# Side-chain swaps in a minibinder against thymidine kinase

The target is thymidine kinase: MGFNGSIQLILGPMFSGKSTELIRLLRRYQLAKYKCNIIKYSKDDRYGNDEFLYTHDKLSIPAISSKTLNEAYSHIIDVDVIGIDEGQFFPDIVNFSESMANIGKIVIIAALDGTYKRSPFNDILQLIPLSEKVIKLNAVCMNCCGEASFSKRISDEKEIEIIGGSEKYKSLCRKCYFMYKE

The starting minibinder is: MRKVTLYVFRYRGYPYVLVSEDGRPSLDEYREKGDRIRPANPRAGKELSPEEQEEALRALENAEDVIKLESVV

Modelled complex:
């Protein structure tokens, strides 16, 4: 009775290559002639902006920046495979992903699973029992070069959702997470 | 940007979507405006004939399990 949908999660700390893995998987579907689109998080209320991510062979994957996933849906009704980057920032990540999978779409989500305090990041972990596949990537520990599973904030800011790069965060292994000092 | 509401529902076992700016239309409003119900998964459903469009709208009016999405165009 119709096409079977699914949810796949790509989890891991900052700098673990989650977005690259998302694009790799979407490229494979695109080569098999499925229509693919990426939804990227944006704080701004800018909708319908088309972006393209290029692969090695110059093929591109369309992208839409949006504040919520629901707001992007009108532009991707005909899409077979939906990629979601920075999934932890979308308040509707659970309901949207489940709804899309239930109508036969393939949903692939790249997201941080833990905050810099190693607590669950928003609603992302709620997706685990709803997903057909979950992988957790590691980064390279920025202190000892081992396998890094955790993001640590190195700035003085206390807010859970501070957007930043290596100037505010390091990906660290367990030992270095507790021992790191700048 | 214009706000729209998308109503996703099943008709004869397949997912369909109605895009509306003014909420869920009645059958009379649908006939007047000519809104279209389209497959929500083009790999699973087929375009509906005019008679099927009216049947699908009645199914939406009577449905208890409708996915409502607030979106923009």

All structures and binding effects described here come from computation, not from measurement.

## The binder's strands and the Arg43 loop

Variant 1. What does p.Val17Ile do? Binder Val17, in the second strand, packs against target Ile77.

Result: The modelled interface deteriorates, so the starting design remains the parent, the best design so far. Ile17 lies against target Tyr73 instead, and binder Asn41 loses its hydrogen bond to the backbone of target Ile103. The extra methyl group may shift how the binder sits.

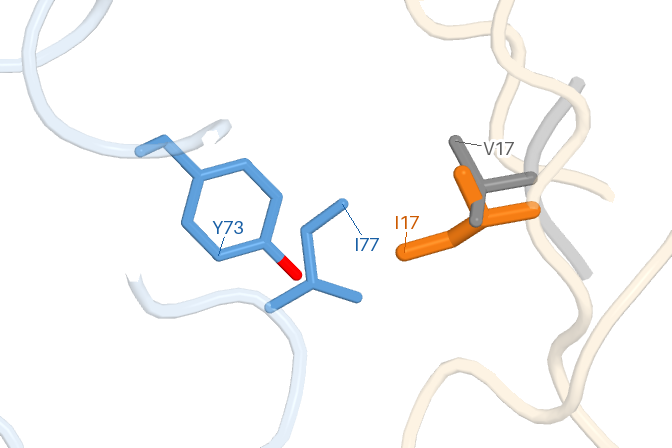
The p.Val17Ile swap near target Tyr73 and Ile77, with the old side chain in gray, the new one in orange and target residues in blue. Here and below, any dashes link polar atoms that lie close in one sampled model; a bond that most other predictions lack is treated as absent in the text.

Variant 2. How does p.Leu69Lys fare? In the binder's third strand, Leu69 rests on target Tyr73.

Result: The swap is predicted to be neutral and is not kept. Lys69 packs on target Asn70, Tyr73 and Met100 and hydrogen-bonds to Asn70, Asn95 and Ser99. However, binder Ile67 leaves target Ser99, and binder Arg43 loses its hydrogen bond to the target Lys33 backbone. These losses, and the cost of stripping water from a charged group, may cancel the new bonds.

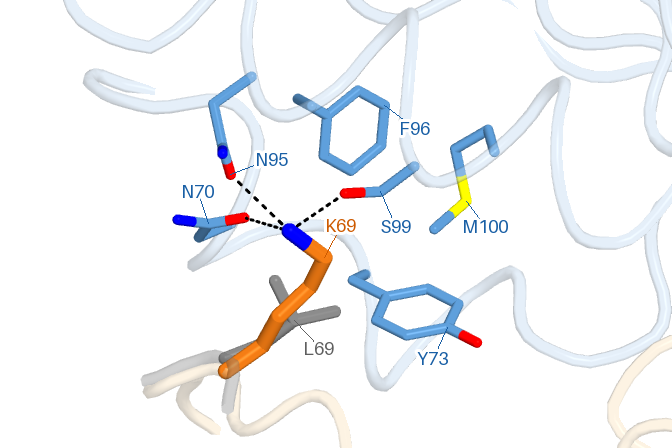
The p.Leu69Lys swap among target Asn70, Tyr73, Asn95, Ser99 and Met100.

Variant 3. What follows from p.Arg43Lys? This binder loop arginine packs on target Tyr34 and Asp80, forms a salt bridge with Asp80 and hydrogen-bonds to the Lys33 backbone.

Result: The variant is expected to be a weaker binder, and the parent stays. Lys43 retains the packing but neither polar interaction. Charge alone seems insufficient, probably because arginine's broad guanidinium group can reach partners that a single amine cannot.

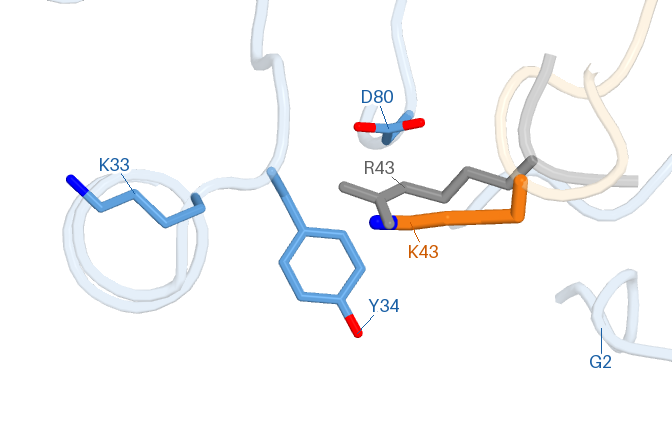
The p.Arg43Lys swap beside target Lys33, Tyr34 and Asp80.

Variant 4. What happens with p.Gly13Ile? Gly13, in a binder loop, only grazes target Met1.

Result: The modelled interface is about as good as before, and the swap is set aside. Ile13 merely brushes target Phe3, so it probably buries little surface. Binder Arg43 again loses its bond to target Lys33, which suggests that this bond alone matters little.

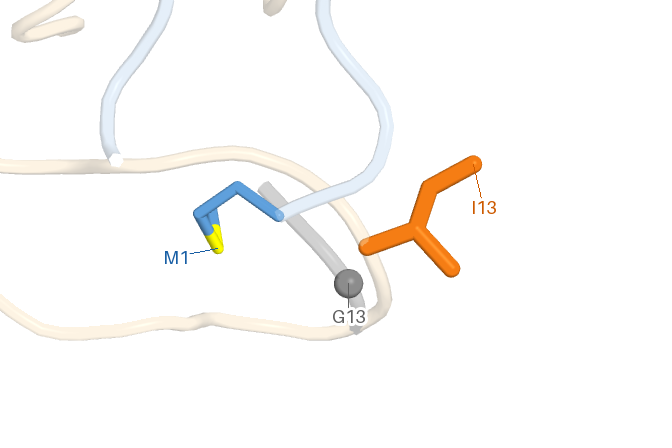
The p.Gly13Ile swap near target Met1.

## The third strand and the binder's edges

Variant 5. What do p.Tyr14Asn and p.Ser71Asn do together? Binder Tyr14, in the second strand, hardly meets target Gly2. Binder Ser71, in the third, packs on target Glu71 and hydrogen-bonds to the backbones of Asn70, Glu71 and Ser74, as well as to the Ser74 side chain.

Result: A large predicted loss follows, and the pair is dropped. No reliable bound arrangement emerges. Disruption of the serine's bonds is a plausible cause, but the two swaps cannot be separated here.

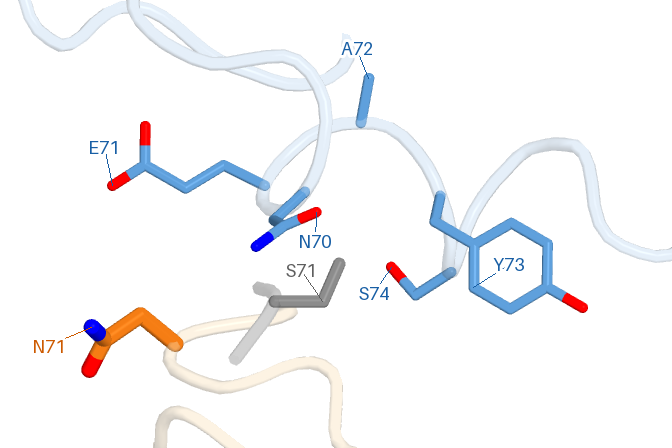
The p.Ser71Asn swap, laid onto the parent's pose, beside target Asn70, Glu71 and Ser74.

Variant 6. What is the effect of p.Glu70Met? Binder Glu70, in the third strand, makes only glancing contact with target Asn70 and Glu71.

Result: The predicted effect is negative, leaving the parent in place. Met70 is just as peripheral, while the distant salt bridge between binder Arg43 and target Asp80 disappears. The local contacts do not explain this outcome.

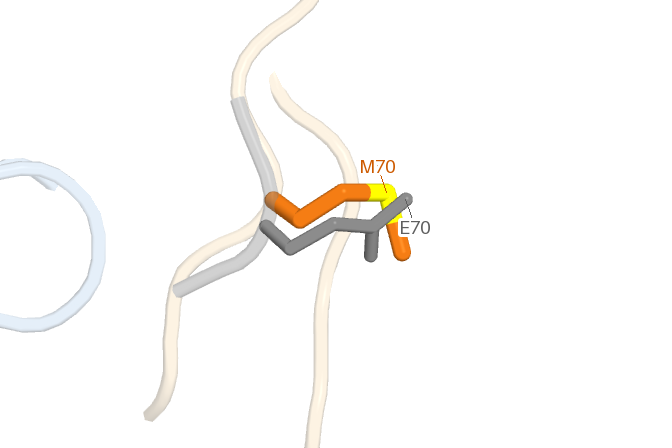
The p.Glu70Met swap, with no target residue close enough to draw.

Variant 7. How do p.Arg10Asn and p.Glu70Tyr fare as a pair? Binder Arg10, in the first strand, hydrogen-bonds to the backbone of target Asn102, while binder Glu70 skims target Asn70 and Glu71.

Result: The combination is predicted to be deleterious and is discarded. Asn10 loses that bond and only brushes target Phe3, Tyr70 stays at the margin, and binder Arg43 lets go of the target Lys33 backbone. Shortening binder residue 10 may be responsible, though this pair cannot establish that.

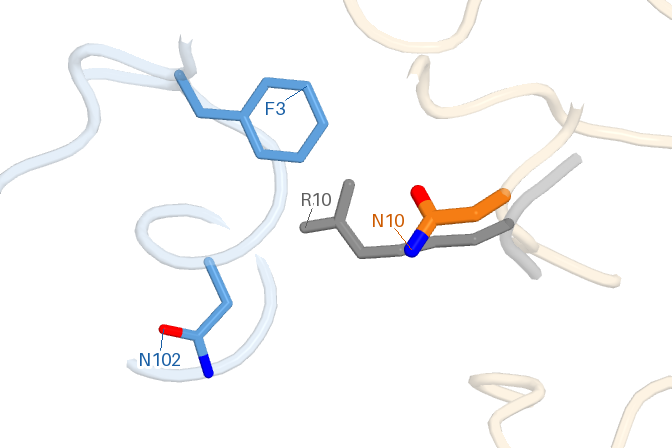
The p.Arg10Asn swap near target Phe3 and Asn102.

Variant 8. What comes of p.Tyr14Phe with p.Tyr30Phe? Binder Tyr14 grazes target Gly2, and binder Tyr30, in the first helix, has no lasting contact with the target.

Result: There is no clear predicted gain or loss, so neither swap is kept. Phe14 packs on target Phe3, and Phe30 remains out of contact. Neither hydroxyl appears important, and the new aromatic contact brings no evident net benefit.

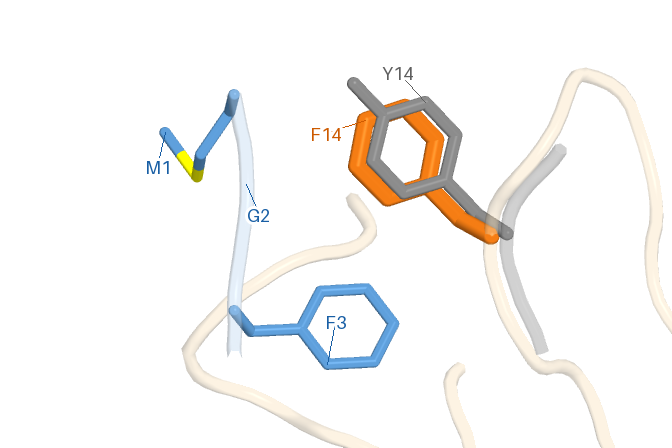
The p.Tyr14Phe swap beside target Met1, Gly2 and Phe3.

Variant 9. What does p.Ser71Ile do? Binder Ser71 is the residue that hydrogen-bonds to target Asn70, Glu71 and Ser74.

Result: The modelled interface deteriorates sharply, and the parent stands. The binder has no dependable placement. Isoleucine is bulkier and lacks a hydroxyl, and the variant carrying polar asparagine here fared similarly, so the site probably needs both small size and serine's bonding geometry.

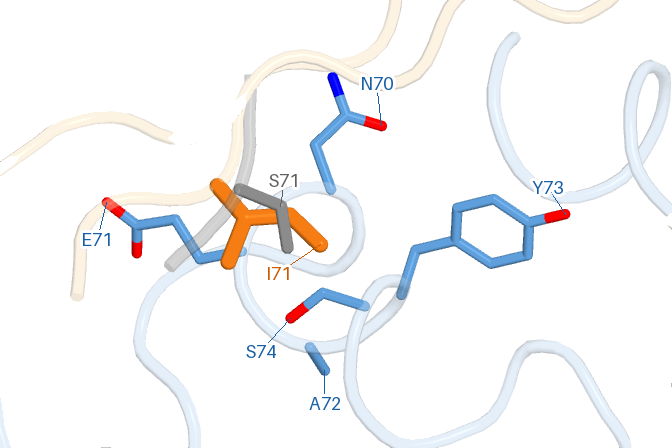
The p.Ser71Ile swap, laid onto the parent's pose, against target Asn70, Glu71 and Ser74.

Variant 10. What does p.Arg10Asn do alone? In the parent, binder Arg10 reaches the backbone of target Asn102.

Result: A weaker binder is predicted, and the swap is rejected. Asn10 only grazes target Met1, and the bond from binder Arg43 to target Lys33 is lost too. Asparagine is probably too short to stand in for arginine, and this swap could account for the loss in variant 7.

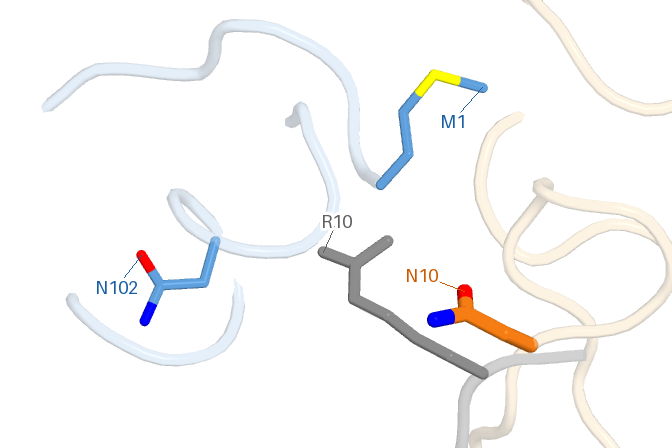
The p.Arg10Asn swap near target Met1 and Asn102.

Variant 11. What changes with p.Val72Asn? Binder Val72, in the third strand, packs on target Tyr47 and Glu71, and its backbone hydrogen-bonds to target Ser74 and His75.

Result: The predicted effect is negligible, and valine stays. Asn72 leaves Tyr47 but keeps the other contacts and adds a backbone-to-backbone bond with target Glu71. Binder Ser71 also gains packing on target Ser74. This position seems to work largely through its main chain, which would explain its tolerance.

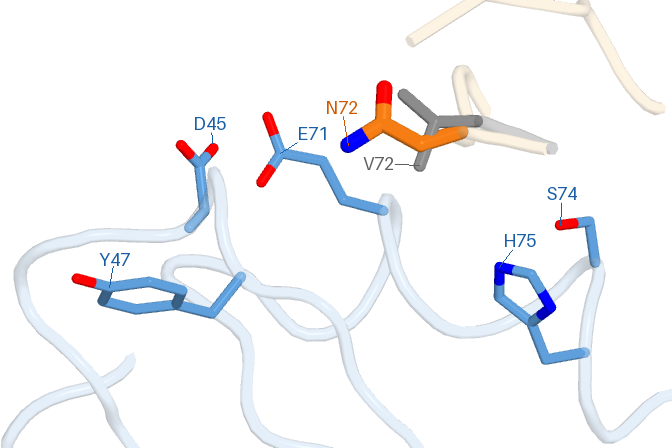
The p.Val72Asn swap among target Tyr47, Glu71, Ser74 and His75.

## Around target Tyr73, Ile77 and Asp78

Variant 12. How does p.Leu6Tyr fare? Binder Leu6, in the first strand, lies on target Tyr73, Ser74 and Ile77.

Result: The modelled interface improves, and this variant becomes the parent. Tyr6 keeps all that packing and adds a hydrogen bond to target Ser74. A ring tipped with a hydroxyl seems to suit this partly nonpolar, partly polar patch. The gain comes despite binder Val17 leaving target Ile77 and the binder Ala40 backbone losing its bond to target Lys105.

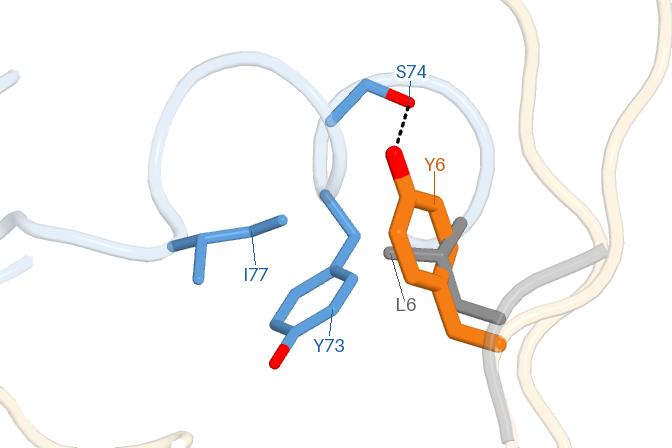
The p.Leu6Tyr swap against target Tyr73, Ser74 and Ile77.

Variant 13. What follows from p.Pro42Arg? Binder Pro42, in the loop beside Arg43, packs on target Asp78.

Result: The swap is predicted to be strongly deleterious, so the Tyr6 parent remains. No trustworthy complex is obtained, leaving no contacts to explain the loss. Proline restricts the backbone, and removing it may unsettle the loop in this sequence context.

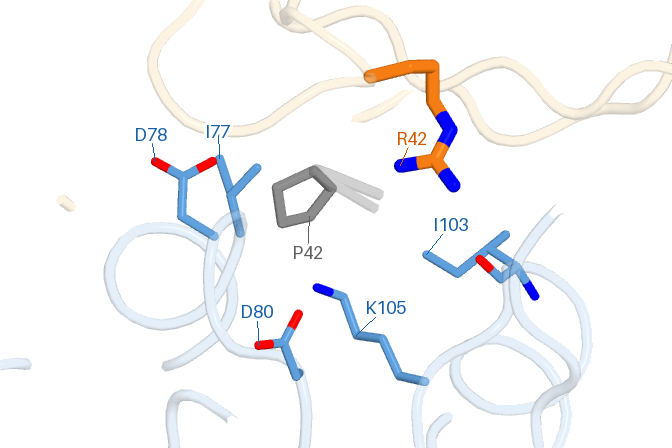
The p.Pro42Arg swap, laid onto the parent's pose, near target Ile77, Asp78 and Asp80.

Variant 14. What is the effect of p.Leu69Ile? Binder Leu69 still rests on target Tyr73.

Result: This variant is expected to be a stronger binder and becomes the parent, carrying Tyr6 and Ile69. Isoleucine packs on target Asn70 as well as Tyr73, although binder Ser71 no longer packs on target Glu71. Branching near the backbone suits a strand and may give a snugger fit without added bulk.

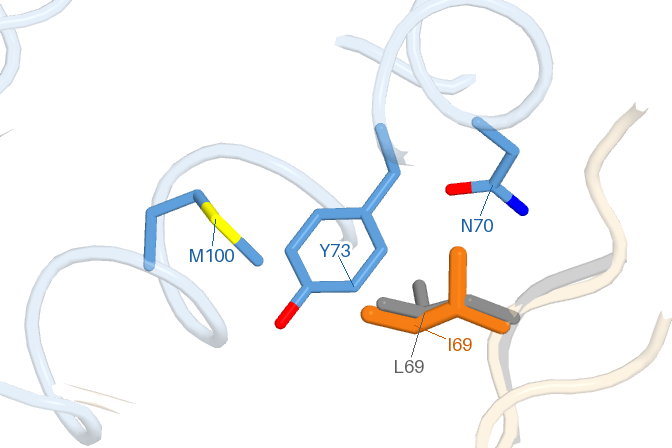
The p.Leu69Ile swap near target Asn70, Tyr73 and Met100.

Variant 15. What happens with p.Glu70Arg? Binder Glu70 remains at the fringe of target Asn70 and Glu71.

Result: The charge reversal is predicted to be neutral and is not carried forward. Arg70 makes the same faint contacts, with no salt bridge to target Glu71. A charged side chain of either sign seems acceptable, perhaps because this position faces mostly water.

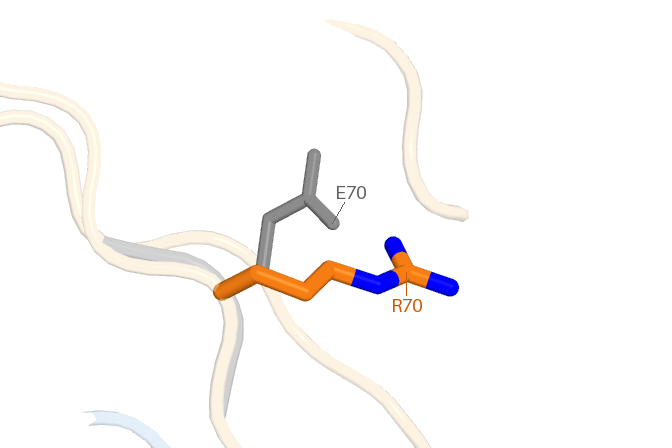
The p.Glu70Arg swap, with no target residue near enough to show.

Variant 16. What does p.Ile69Tyr do? Binder Ile69 packs on target Asn70 and Tyr73.

Result: The predicted effect is strongly negative, and isoleucine is retained. Tyr69 additionally reaches target Phe96 and Met100, while binder Val8 gains packing on target Tyr73 and binder Val17 and Arg38 on target Ile77. Yet binder Tyr6 loses its bond to target Ser74, binder Ser71 loses its bond to the target Asn70 backbone, and binder Ile67 leaves target Ser99. The rigid ring probably displaces its neighbours, so broader contact gives a poorer fit.

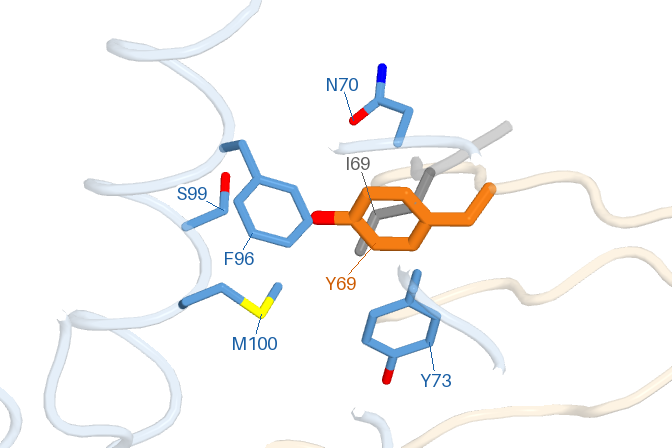
The p.Ile69Tyr swap among target Asn70, Tyr73, Phe96, Ser99 and Met100.

Variant 17. How do p.Pro42Arg and p.Ala44Lys fare together? Binder Pro42 packs on target Asp78, and Ala44, in the same loop, lightly touches target Met1, Gly2 and Phe3.

Result: The pair gives a predicted gain and becomes the parent. Arg42 keeps the Asp78 packing and forms a salt bridge with target Asp80, while Lys44 only grazes target Phe3. Binder Val8 now packs on target Met1, and binder Arg10 and Pro15 on target Phe3, though Arg10 gives up its bond to target Asn102. Extra positive charge plausibly suits the acidic patch, but neither swap can take the credit: Lys44 is never tried alone, and the sharp predicted loss with Arg42 alone comes in a parent lacking Ile69.

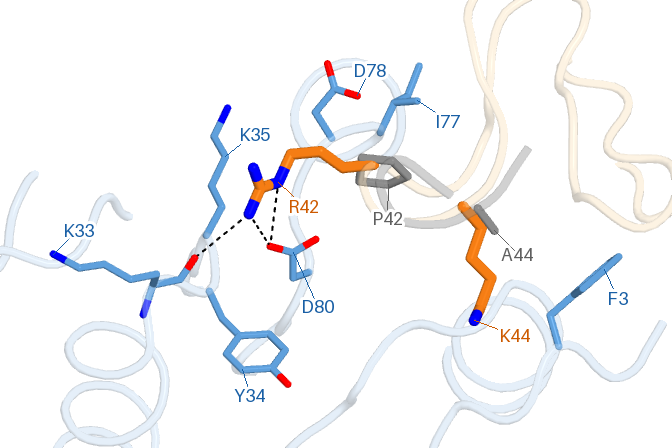
The p.Pro42Arg and p.Ala44Lys swaps near target Phe3, Asp78 and Asp80.

## What the target wants from a binder

The best design overall carries p.Leu6Tyr, p.Pro42Arg, p.Ala44Lys and p.Leu69Ile. It has a confidently modelled interface and is expected to be a much stronger binder than the starting design.

Its sequence is: MRKVTYYVFRYRGYPYVLVSEDGRPSLDEYREKGDRIRPANRRKGKELSPEEQEEALRALENAEDVIKIESVV

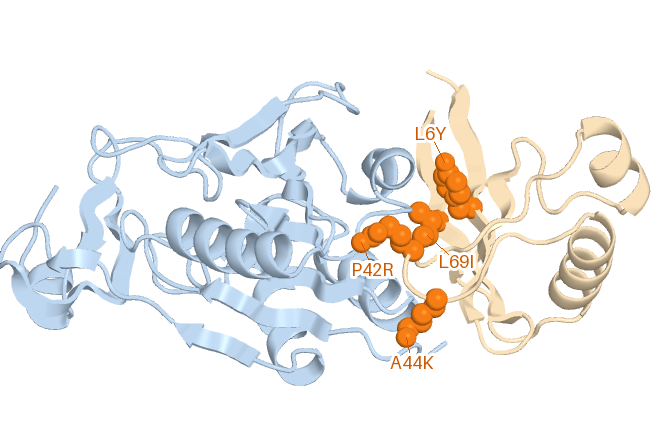
The final complex, with the target in pale blue, the binder in pale orange and the side chains that differ from the start as orange spheres.

Along the target surface from Asn70 to Ile77, the predictions favor a close fit. They prefer tyrosine at binder position 6 for packing and a bond to target Ser74, compact isoleucine at 69 against target Tyr73, and small, hydrogen-bonding serine at 71. Binder position 72 contributes a backbone bond and accepts valine or asparagine.

Near target Asp78 and Asp80, the predictions favor a positively charged binder loop. Arg38 and Arg42 supply the final salt bridges, with Arg42 supported only alongside Lys44 and Ile69, and arginine is preferred at 43, by target Tyr34. Binder Val8, Arg10, Pro15 and Ile67 complete the packing around target Met1, Phe3 and Ile103.

The predictions argue against bulkier side chains at binder position 71, tyrosine at 69, isoleucine at 17, asparagine at 10, lysine at 43, methionine at 70, and arginine at 42 as a lone swap. They favor added contacts mainly where the surrounding fit is preserved.